# A minibinder along a strand edge of Pmp20

The binder covers an exposed β-strand, the loop that follows it and the nearby N-terminal segment of peroxisomal membrane associated protein 20 (Pmp20) from *Schizosaccharomyces pombe*. The second strand of this 114-residue minibinder pairs with the target strand, while its first strand and first helix add contacts alongside.

Target sequence: MVAVGSTLPKVTLWENKPEEVVEFPSQGKFIIVGVPGAFTPPCSSQVPGYIANEKQFAAKGISGIYVVAVNDVFVTKAWKKSFDGGEQSGVHFVADWNGEFTKAFDAGFDASGLLGPLRSKRYAAVVENGKVVKVFIENEVTDVDISSADKVLSSL

Starting binder: MRIWIEVEITDPKTGEVVKVFFNVDSPERLEELLKEHMQRIKKRGVDKITVIVRADDPEKARELAELIVRIFKELGFTNIRVEIRGNEIVVLAELGSDPEELIRKAEELVRKAE

Predicted starting complex, target first:
């Protein structure tokens, strides 16, 4: 389970290419979407909603949306491009290749039977001024319900 | 069975409120989630908590309320207030009573009744 009341871990994350580090805003409000793995059917059914609603999230004061997966940056970049409108989207596809962010965020689970030893649970977190203020955690990693874009957006 | 849960936690250092939302499909899963999260909350020094639970119907809500009260007592919460409104349960609880102190008070009450 994701730790309640936690400040964000200071753990390196990547996007686009191996040398490009992700910088989370220290001010304002943004969303982290944790997913078990890029290209998997449940994750690929969830992400289009975040891409399609970028403007609606912005109207609610969300400065960015960061999809985090325990995958390397080449996988997350290719995954972003696989979506209709993905390459042009402002949604960040973030690589947690060593799982250290997911582990520090207490969002990991053992996926050895399917995906690998450490993967992320499915969650959405609203972060405000560097602190987690809302977390939506799926009961099963294959569920897309309370962490869907529509549900998170309606809570804002 | 569908059980919606909102846990509202006030950070004792900052006064900021954090809301955590879950959905679970059984009372057993609800118990696991609450115990796991309450252990983490206690480690952070949180002394007050609000849990809002929504069940499928009012009868299931009453059953879940009894379970939630039992869980909170086992974890050492006191001043447990429960409001059931149809299929929704609001539980407010305070952490501050030592379980050993609760046992001593219960033993004292039994002795006084003799």
């Amino acid at each position: 389970m994701v730790a309640v009341g936690s400040t964000l871990p200071k753990v390196t994350l990547w996007e686009n290419k191996p040398e490009e580090v992700v910088e989370f805003p220290s001010q304002g409000k943004f969303i982290i979407v944790g997913v078990p793995g890029a290209f998997t059917p449940p994750c690929s059914s969830q992400v289009p909603g975040y891409i399609a609603n970028e403007k609606q999230f912005a109207a609610k004061g969300i400065s960015g949306i960061y999809v985090v997966a325990v995958n390397d940056v080449f996988v997350t970049k290719a995954w972003k491009k696989s979506f209709d409108g993905g390459e042009q989207s402002g949604v960040h596809f973030v690589a947690d290749w060593n799982g250290e962010f997911t582990k520090a965020f207490d969002a990991g689970f053992d996926a050895s039977g399917l995906l690998g030893p450490l993967r992320s649970k499915r969650y959405a977190a609203v972060v405000e001024n560097g602190k987690v203020v809302k977390v939506f955690i799926e009961n099963e990693v294959t569920d897309v319900d309370i962490s869907s874009a529509d549900k998170v957006l309606s809570s804002l | 069975m569908r059980i919606w849960i909102e846990v509202e936690i006030t950070d004792p250092k900052t006064g900021e409120v954090v809301k955590v939302f879950f959905n679970v499909d059984s009372p057993e899963r609800l118990e696991e989630l609450l115990k796991e999260h309450m252990q983490r909350i206690k480690k952070r020094g949180v002394d007050k908590i609000t849990v809002i639970v929504r069940a499928d119907d009012p009868e299931k809500a009453r059953e879940l309320a009894e379970l939630i009260v039992r869980i909170f007592k086992e974890l050492g919460f006191t001043n447990i207030r429960v409001e059931i409104r149809g299929n929704e349960i609001v539980v407010l609880a305070e952490l501050g009573s030592d379980p050993e102190e609760l046992i001593r008070k219960a033993e004292e009450l039994v002795r006084k009744a003799e």

All structures and shifts in binding described here are predictions, not measurements. Each step changes binder residues in the current lead, the best design up to that point.

## 1. p.Phe22Tyr

Phe22, on the pairing strand, rests against target Met1 and Ile137. With tyrosine there, predicted binding is essentially unchanged, and the starting design remains the current lead. The new ring has the same two partners, so the hydroxyl seems to add little.

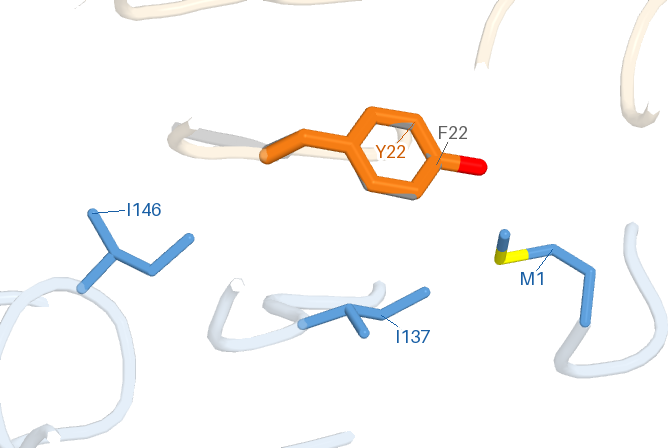
Close-up of p.Phe22Tyr, with the old side chain gray, the new one orange, and target Met1, Ile137 and Ile146 blue. The close-ups each come from a single predicted structure, whose polar contacts are dashed; the text goes by what most predictions agree on, which may be fewer bonds.

## 2. p.Phe21Met

Phe21 lies over target Lys134 and Phe136, and its backbone hydrogen-bonds to Val135 and Ile137. Methionine comes out level in the prediction and is not kept. It preserves these interactions, suggesting that a flexible hydrophobic side chain can stand in for the ring.

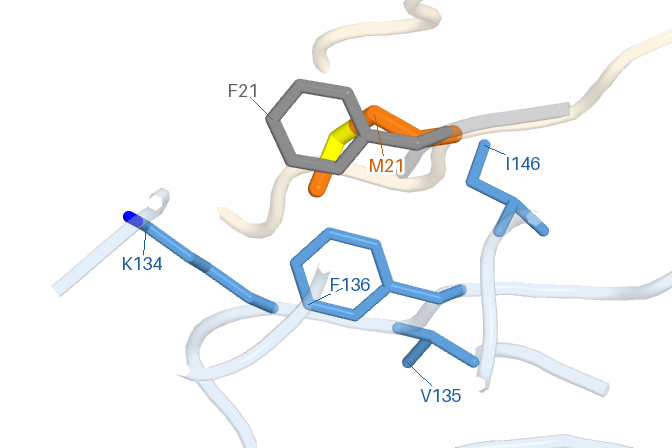
The p.Phe21Met change beside target Lys134, Val135, Phe136 and Ile146.

## 3. p.Val18Leu

Val18, earlier in the same strand, touches target Val4 and Val133. Predicted binding hardly moves with leucine, so valine stays. The longer side chain also reaches target Ala3 and Val132, but binder Arg29 and Arg44 lose hydrogen bonds to the target, which may offset the extra packing.

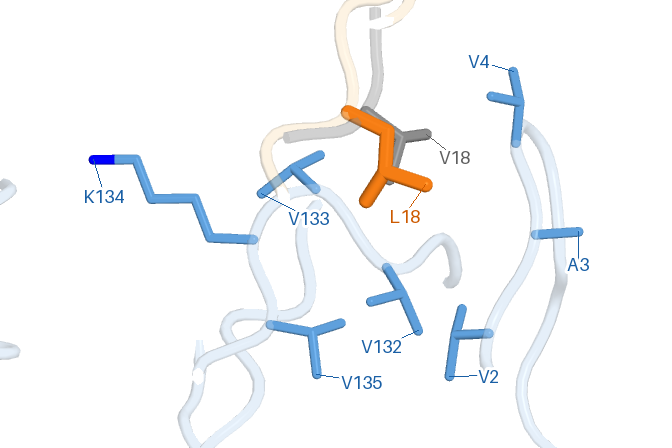
The p.Val18Leu change among target Ala3, Val4, Val132 and Val133.

## 4. p.Trp4Tyr and p.Val20Tyr

Trp4, on the first strand, leans on target Ile146, while Val20 on the pairing strand only grazes Val135 and Ile137. The double variant is predicted to bind more tightly and becomes the current lead.

Tyr4 keeps the Ile146 contact and hydrogen-bonds to target Asp145 and Lys151. Tyr20 settles against target Met1 and Val135. Either the new polar bonds or the fuller packing could be responsible.

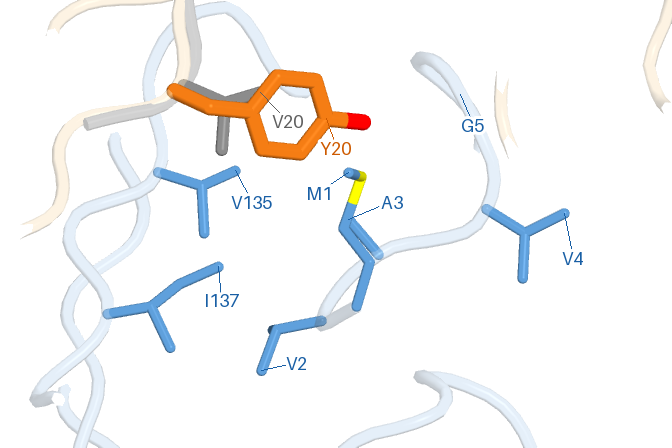
The p.Val20Tyr change with target Met1 through Gly5, Val135 and Ile137.

## 5. p.Tyr20Thr and p.Phe21Tyr

Tyr20 bridges target Met1 and Val135, and Phe21 now contacts Lys134, Phe136 and Ile146. This pair comes out slightly behind in the prediction and is set aside. Thr20 reaches only target Val4, while Tyr21 retains the backbone bonds but packs against Phe136 alone. Thinner packing at either position may explain the small loss.

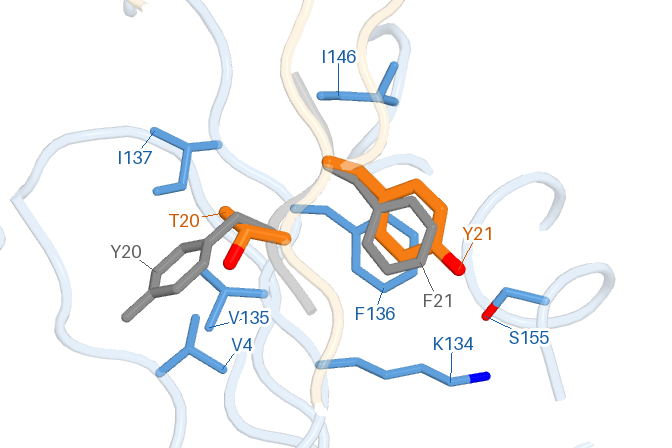
The p.Tyr20Thr and p.Phe21Tyr changes near target Val4, Lys134 through Ile137, and Ile146.

## 6. p.Glu16Met and p.Lys19Gly

On the pairing strand, Glu16 forms a salt bridge with target Lys131 and a hydrogen bond with Ser6. Lys19 bonds through its backbone to target Val133 and Val135. Predicted binding is much weaker after the two changes, and neither is kept.

Met16 gives up both polar interactions and merely brushes target Val133. Gly19 still makes the backbone bonds, but glycine is flexible and may loosen the strand. The two effects cannot be separated here.

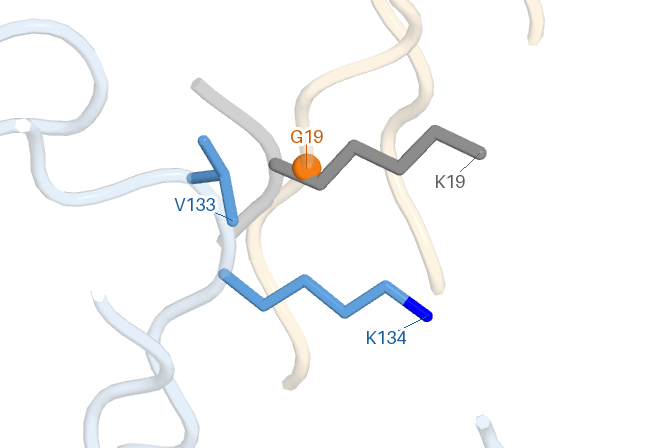
The p.Lys19Gly change opposite target Val133 and Lys134.

## 7. p.Tyr4Trp and p.Tyr20Asn

Tyr4 engages target Asp145, Ile146 and Lys151, and Tyr20 covers Met1 and Val135. The variant falls far behind in the prediction, so both tyrosines stay. The binder cannot be placed reliably, leaving no new contacts to read. Since the starting design accommodates Trp4, the small, polar Asn20 is the likelier culprit, though it is not tested alone.

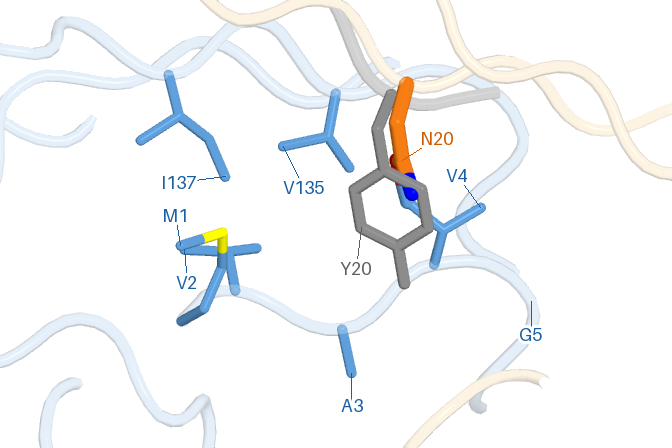
The p.Tyr20Asn change with target Met1 through Gly5, Val135 and Ile137.

## 8. p.Phe22Lys

In the current lead, Phe22 sits against target Ile137. The lysine variant is predicted to bind far more weakly and is dropped. Its position on the target is uncertain, but a plausible cause is the cost of burying a charge on a hydrophobic patch that accepts either aromatic ring.

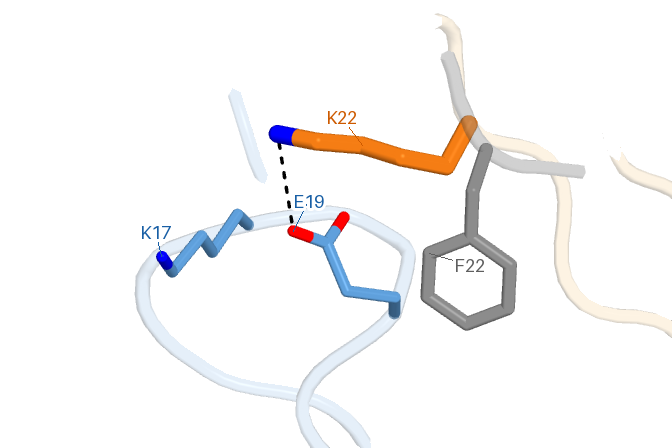
The p.Phe22Lys change, with the old binder overlaid on the new pose and target Lys17 and Glu19 drawn.

## 9. p.Lys19Val and p.His37Leu

Lys19 pairs with the backbone of target Val133 and Val135, and His37, on the first helix, touches target Met1. Predicted binding is stronger, and both changes enter the current lead.

Val19 and Leu37 keep their predecessors' partners, so the direct contacts do not explain the gain. Elsewhere, binder Phe22 regains target Met1, and binder Asp25 hydrogen-bonds to Asn139, though close to the like-charged Glu140. Valine's preference for β-strands may steady the pairing, or leucine may better suit the nonpolar methionine.

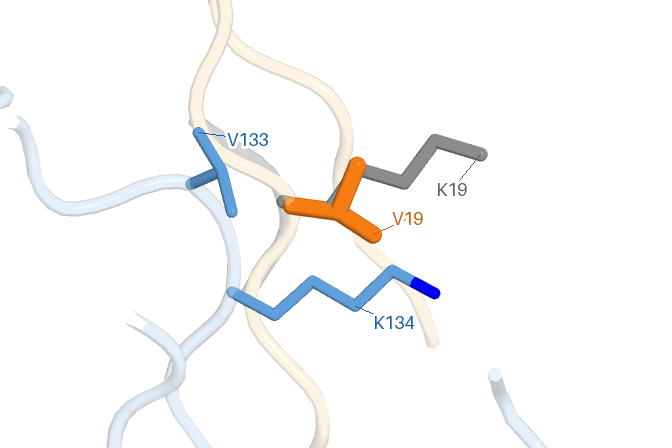
The p.Lys19Val change opposite target Val133 and Lys134.

## 10. p.Leu33Val

Leu33, also on the first helix, makes only glancing contact with target Met1. Valine leaves predicted binding much weaker, and leucine is retained. No dependable arrangement of the complex emerges. Shorter and β-branched, valine may disturb the helix or its packing within the binder.

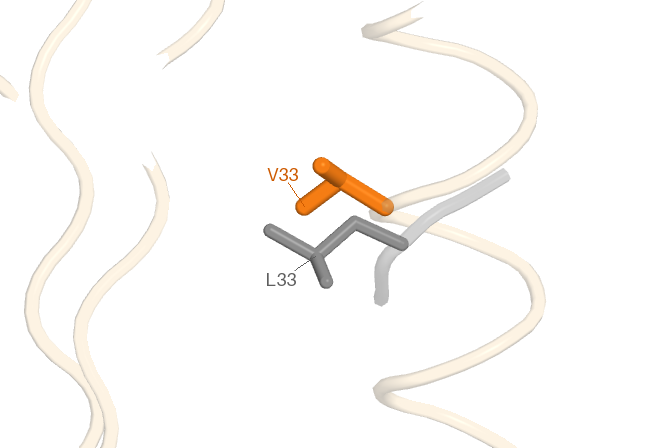
The p.Leu33Val change, with the old binder overlaid on the new pose and no target residue near enough to draw.

## 11. p.Val19Lys and p.Phe22Asp

Val19 makes backbone bonds to target Val133 and Val135, while Phe22 contacts Met1 and Ile137. The pair comes out far behind in the prediction and is discarded, with a model too uncertain to show contacts. Earlier leads tolerate Lys19, so suspicion falls on Asp22, which, like lysine in step 8, brings a charge to a hydrophobic site.

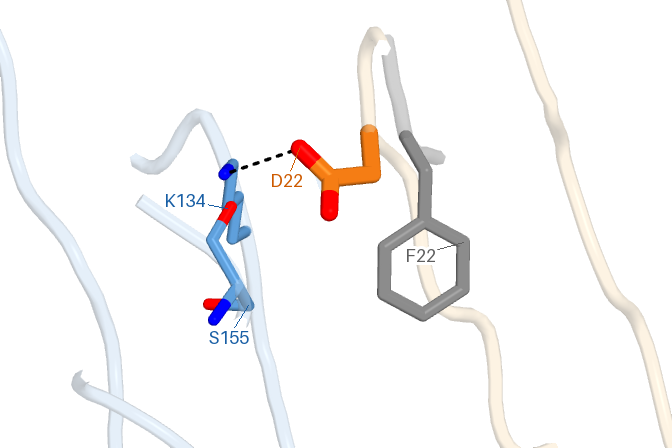
The p.Phe22Asp change, with the old binder overlaid on the new pose and target Lys134 and Ser155 drawn.

## 12. p.Val19Lys and p.Leu33Val

Val19 pairs with the target strand, and Leu33 lies at the fringe of target Met1. This combination is predicted to bind much more weakly, and the current lead stands. Again there is no trustworthy placement. Val33 alone does comparable damage in step 10, and restoring Lys19 does not rescue it.

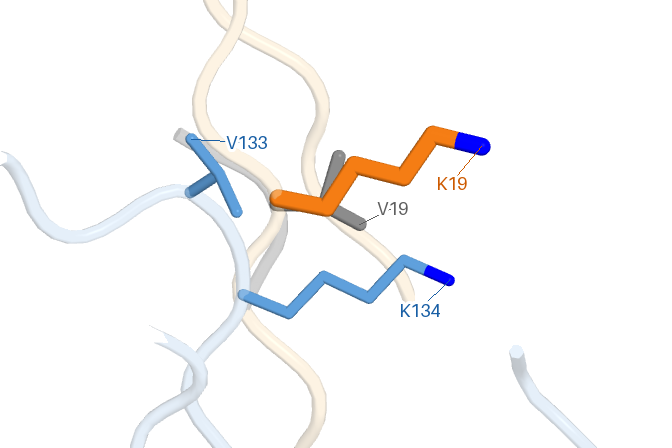
The p.Val19Lys change beside target Val133 and Lys134.

## 13. p.Val18Leu

Val18 now only skims target Gly5, Ser6, Val132, Val133 and Val135. Leucine comes out ahead in the prediction and is carried forward.

Leu18 packs against target Val4, Gly5 and Val133, and binder Tyr20 gains a hydrogen bond to the Val4 backbone. The same change is neutral in step 3, where valine already packs against the target. The intervening changes may have left a gap that leucine fills.

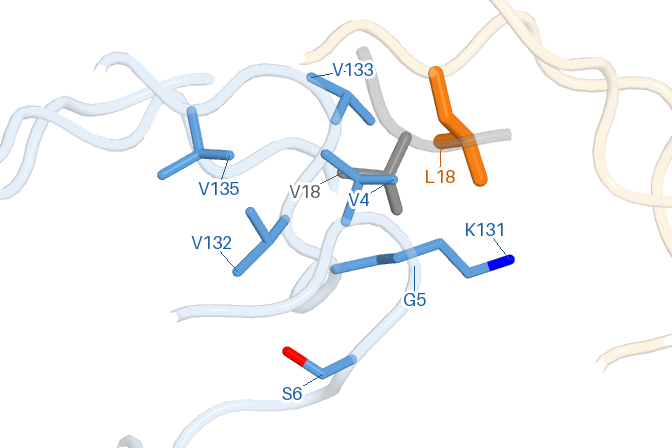
The p.Val18Leu change among target Val4 through Ser6, Lys131 through Val133, and Val135.

## 14. p.Tyr20Phe

Tyr20 now lies against target Ala3 and Val4 and hydrogen-bonds to the Val4 backbone. Without its hydroxyl, predicted binding is far weaker, so tyrosine stays. Phe20 still touches both residues and adds target Val135, but cannot make the hydrogen bond. Binder Ile9 and Leu18 also lose contact with target Val4 and Gly5, respectively. In this design, the hydroxyl probably helps hold the target's N-terminal segment against the binder.

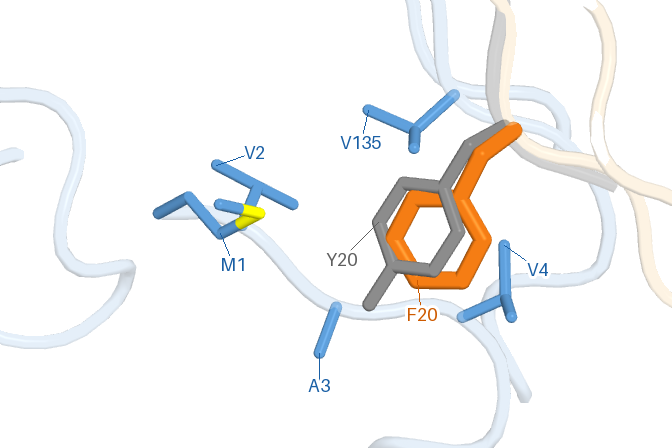
The p.Tyr20Phe change with target Met1 through Val4 and Val135.

## What Pmp20 wants from a binder

The best design is that of step 13, predicted to bind far more tightly than the start. It carries p.Trp4Tyr, p.Val18Leu, p.Lys19Val, p.Val20Tyr and p.His37Leu.

Final binder: MRIYIEVEITDPKTGEVLVYFFNVDSPERLEELLKELMQRIKKRGVDKITVIVRADDPEKARELAELIVRIFKELGFTNIRVEIRGNEIVVLAELGSDPEELIRKAEELVRKAE

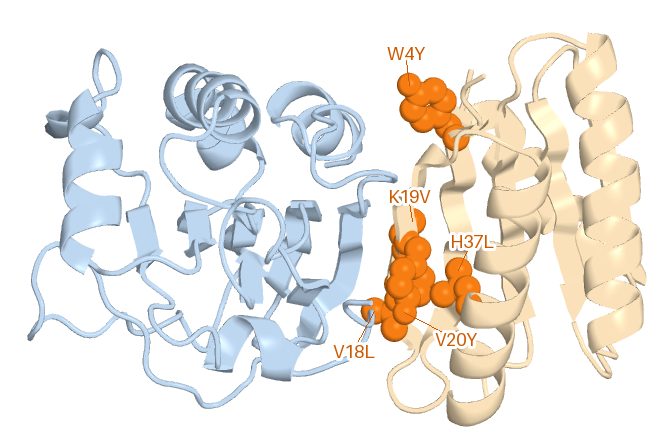
The final complex, with the target pale blue, the binder pale orange, and side chains that differ from the start as orange spheres.

The predictions favor a strand whose positions 19 and 21 pair with the backbone of target Val133, Val135 and Ile137. Along it, they favor tyrosine at 20 for both ring and hydroxyl, a sizeable hydrophobic residue at 21 over target Phe136, and an aromatic at 22 against target Met1 and Ile137. Leucine at 18 helps in the company of the other retained changes.

Around this core, the best model has Tyr4 at target Asp145 and Ile146, and Glu16 opposite target Lys131. These two, like Val19 and Leu37, are supported only by paired changes.

The predictions argue against a charge at binder position 22, phenylalanine at 20 and valine at 33, even though Leu33 scarcely meets the target. Less certainly, they also disfavor small polar residues at 20 and glycine at 19.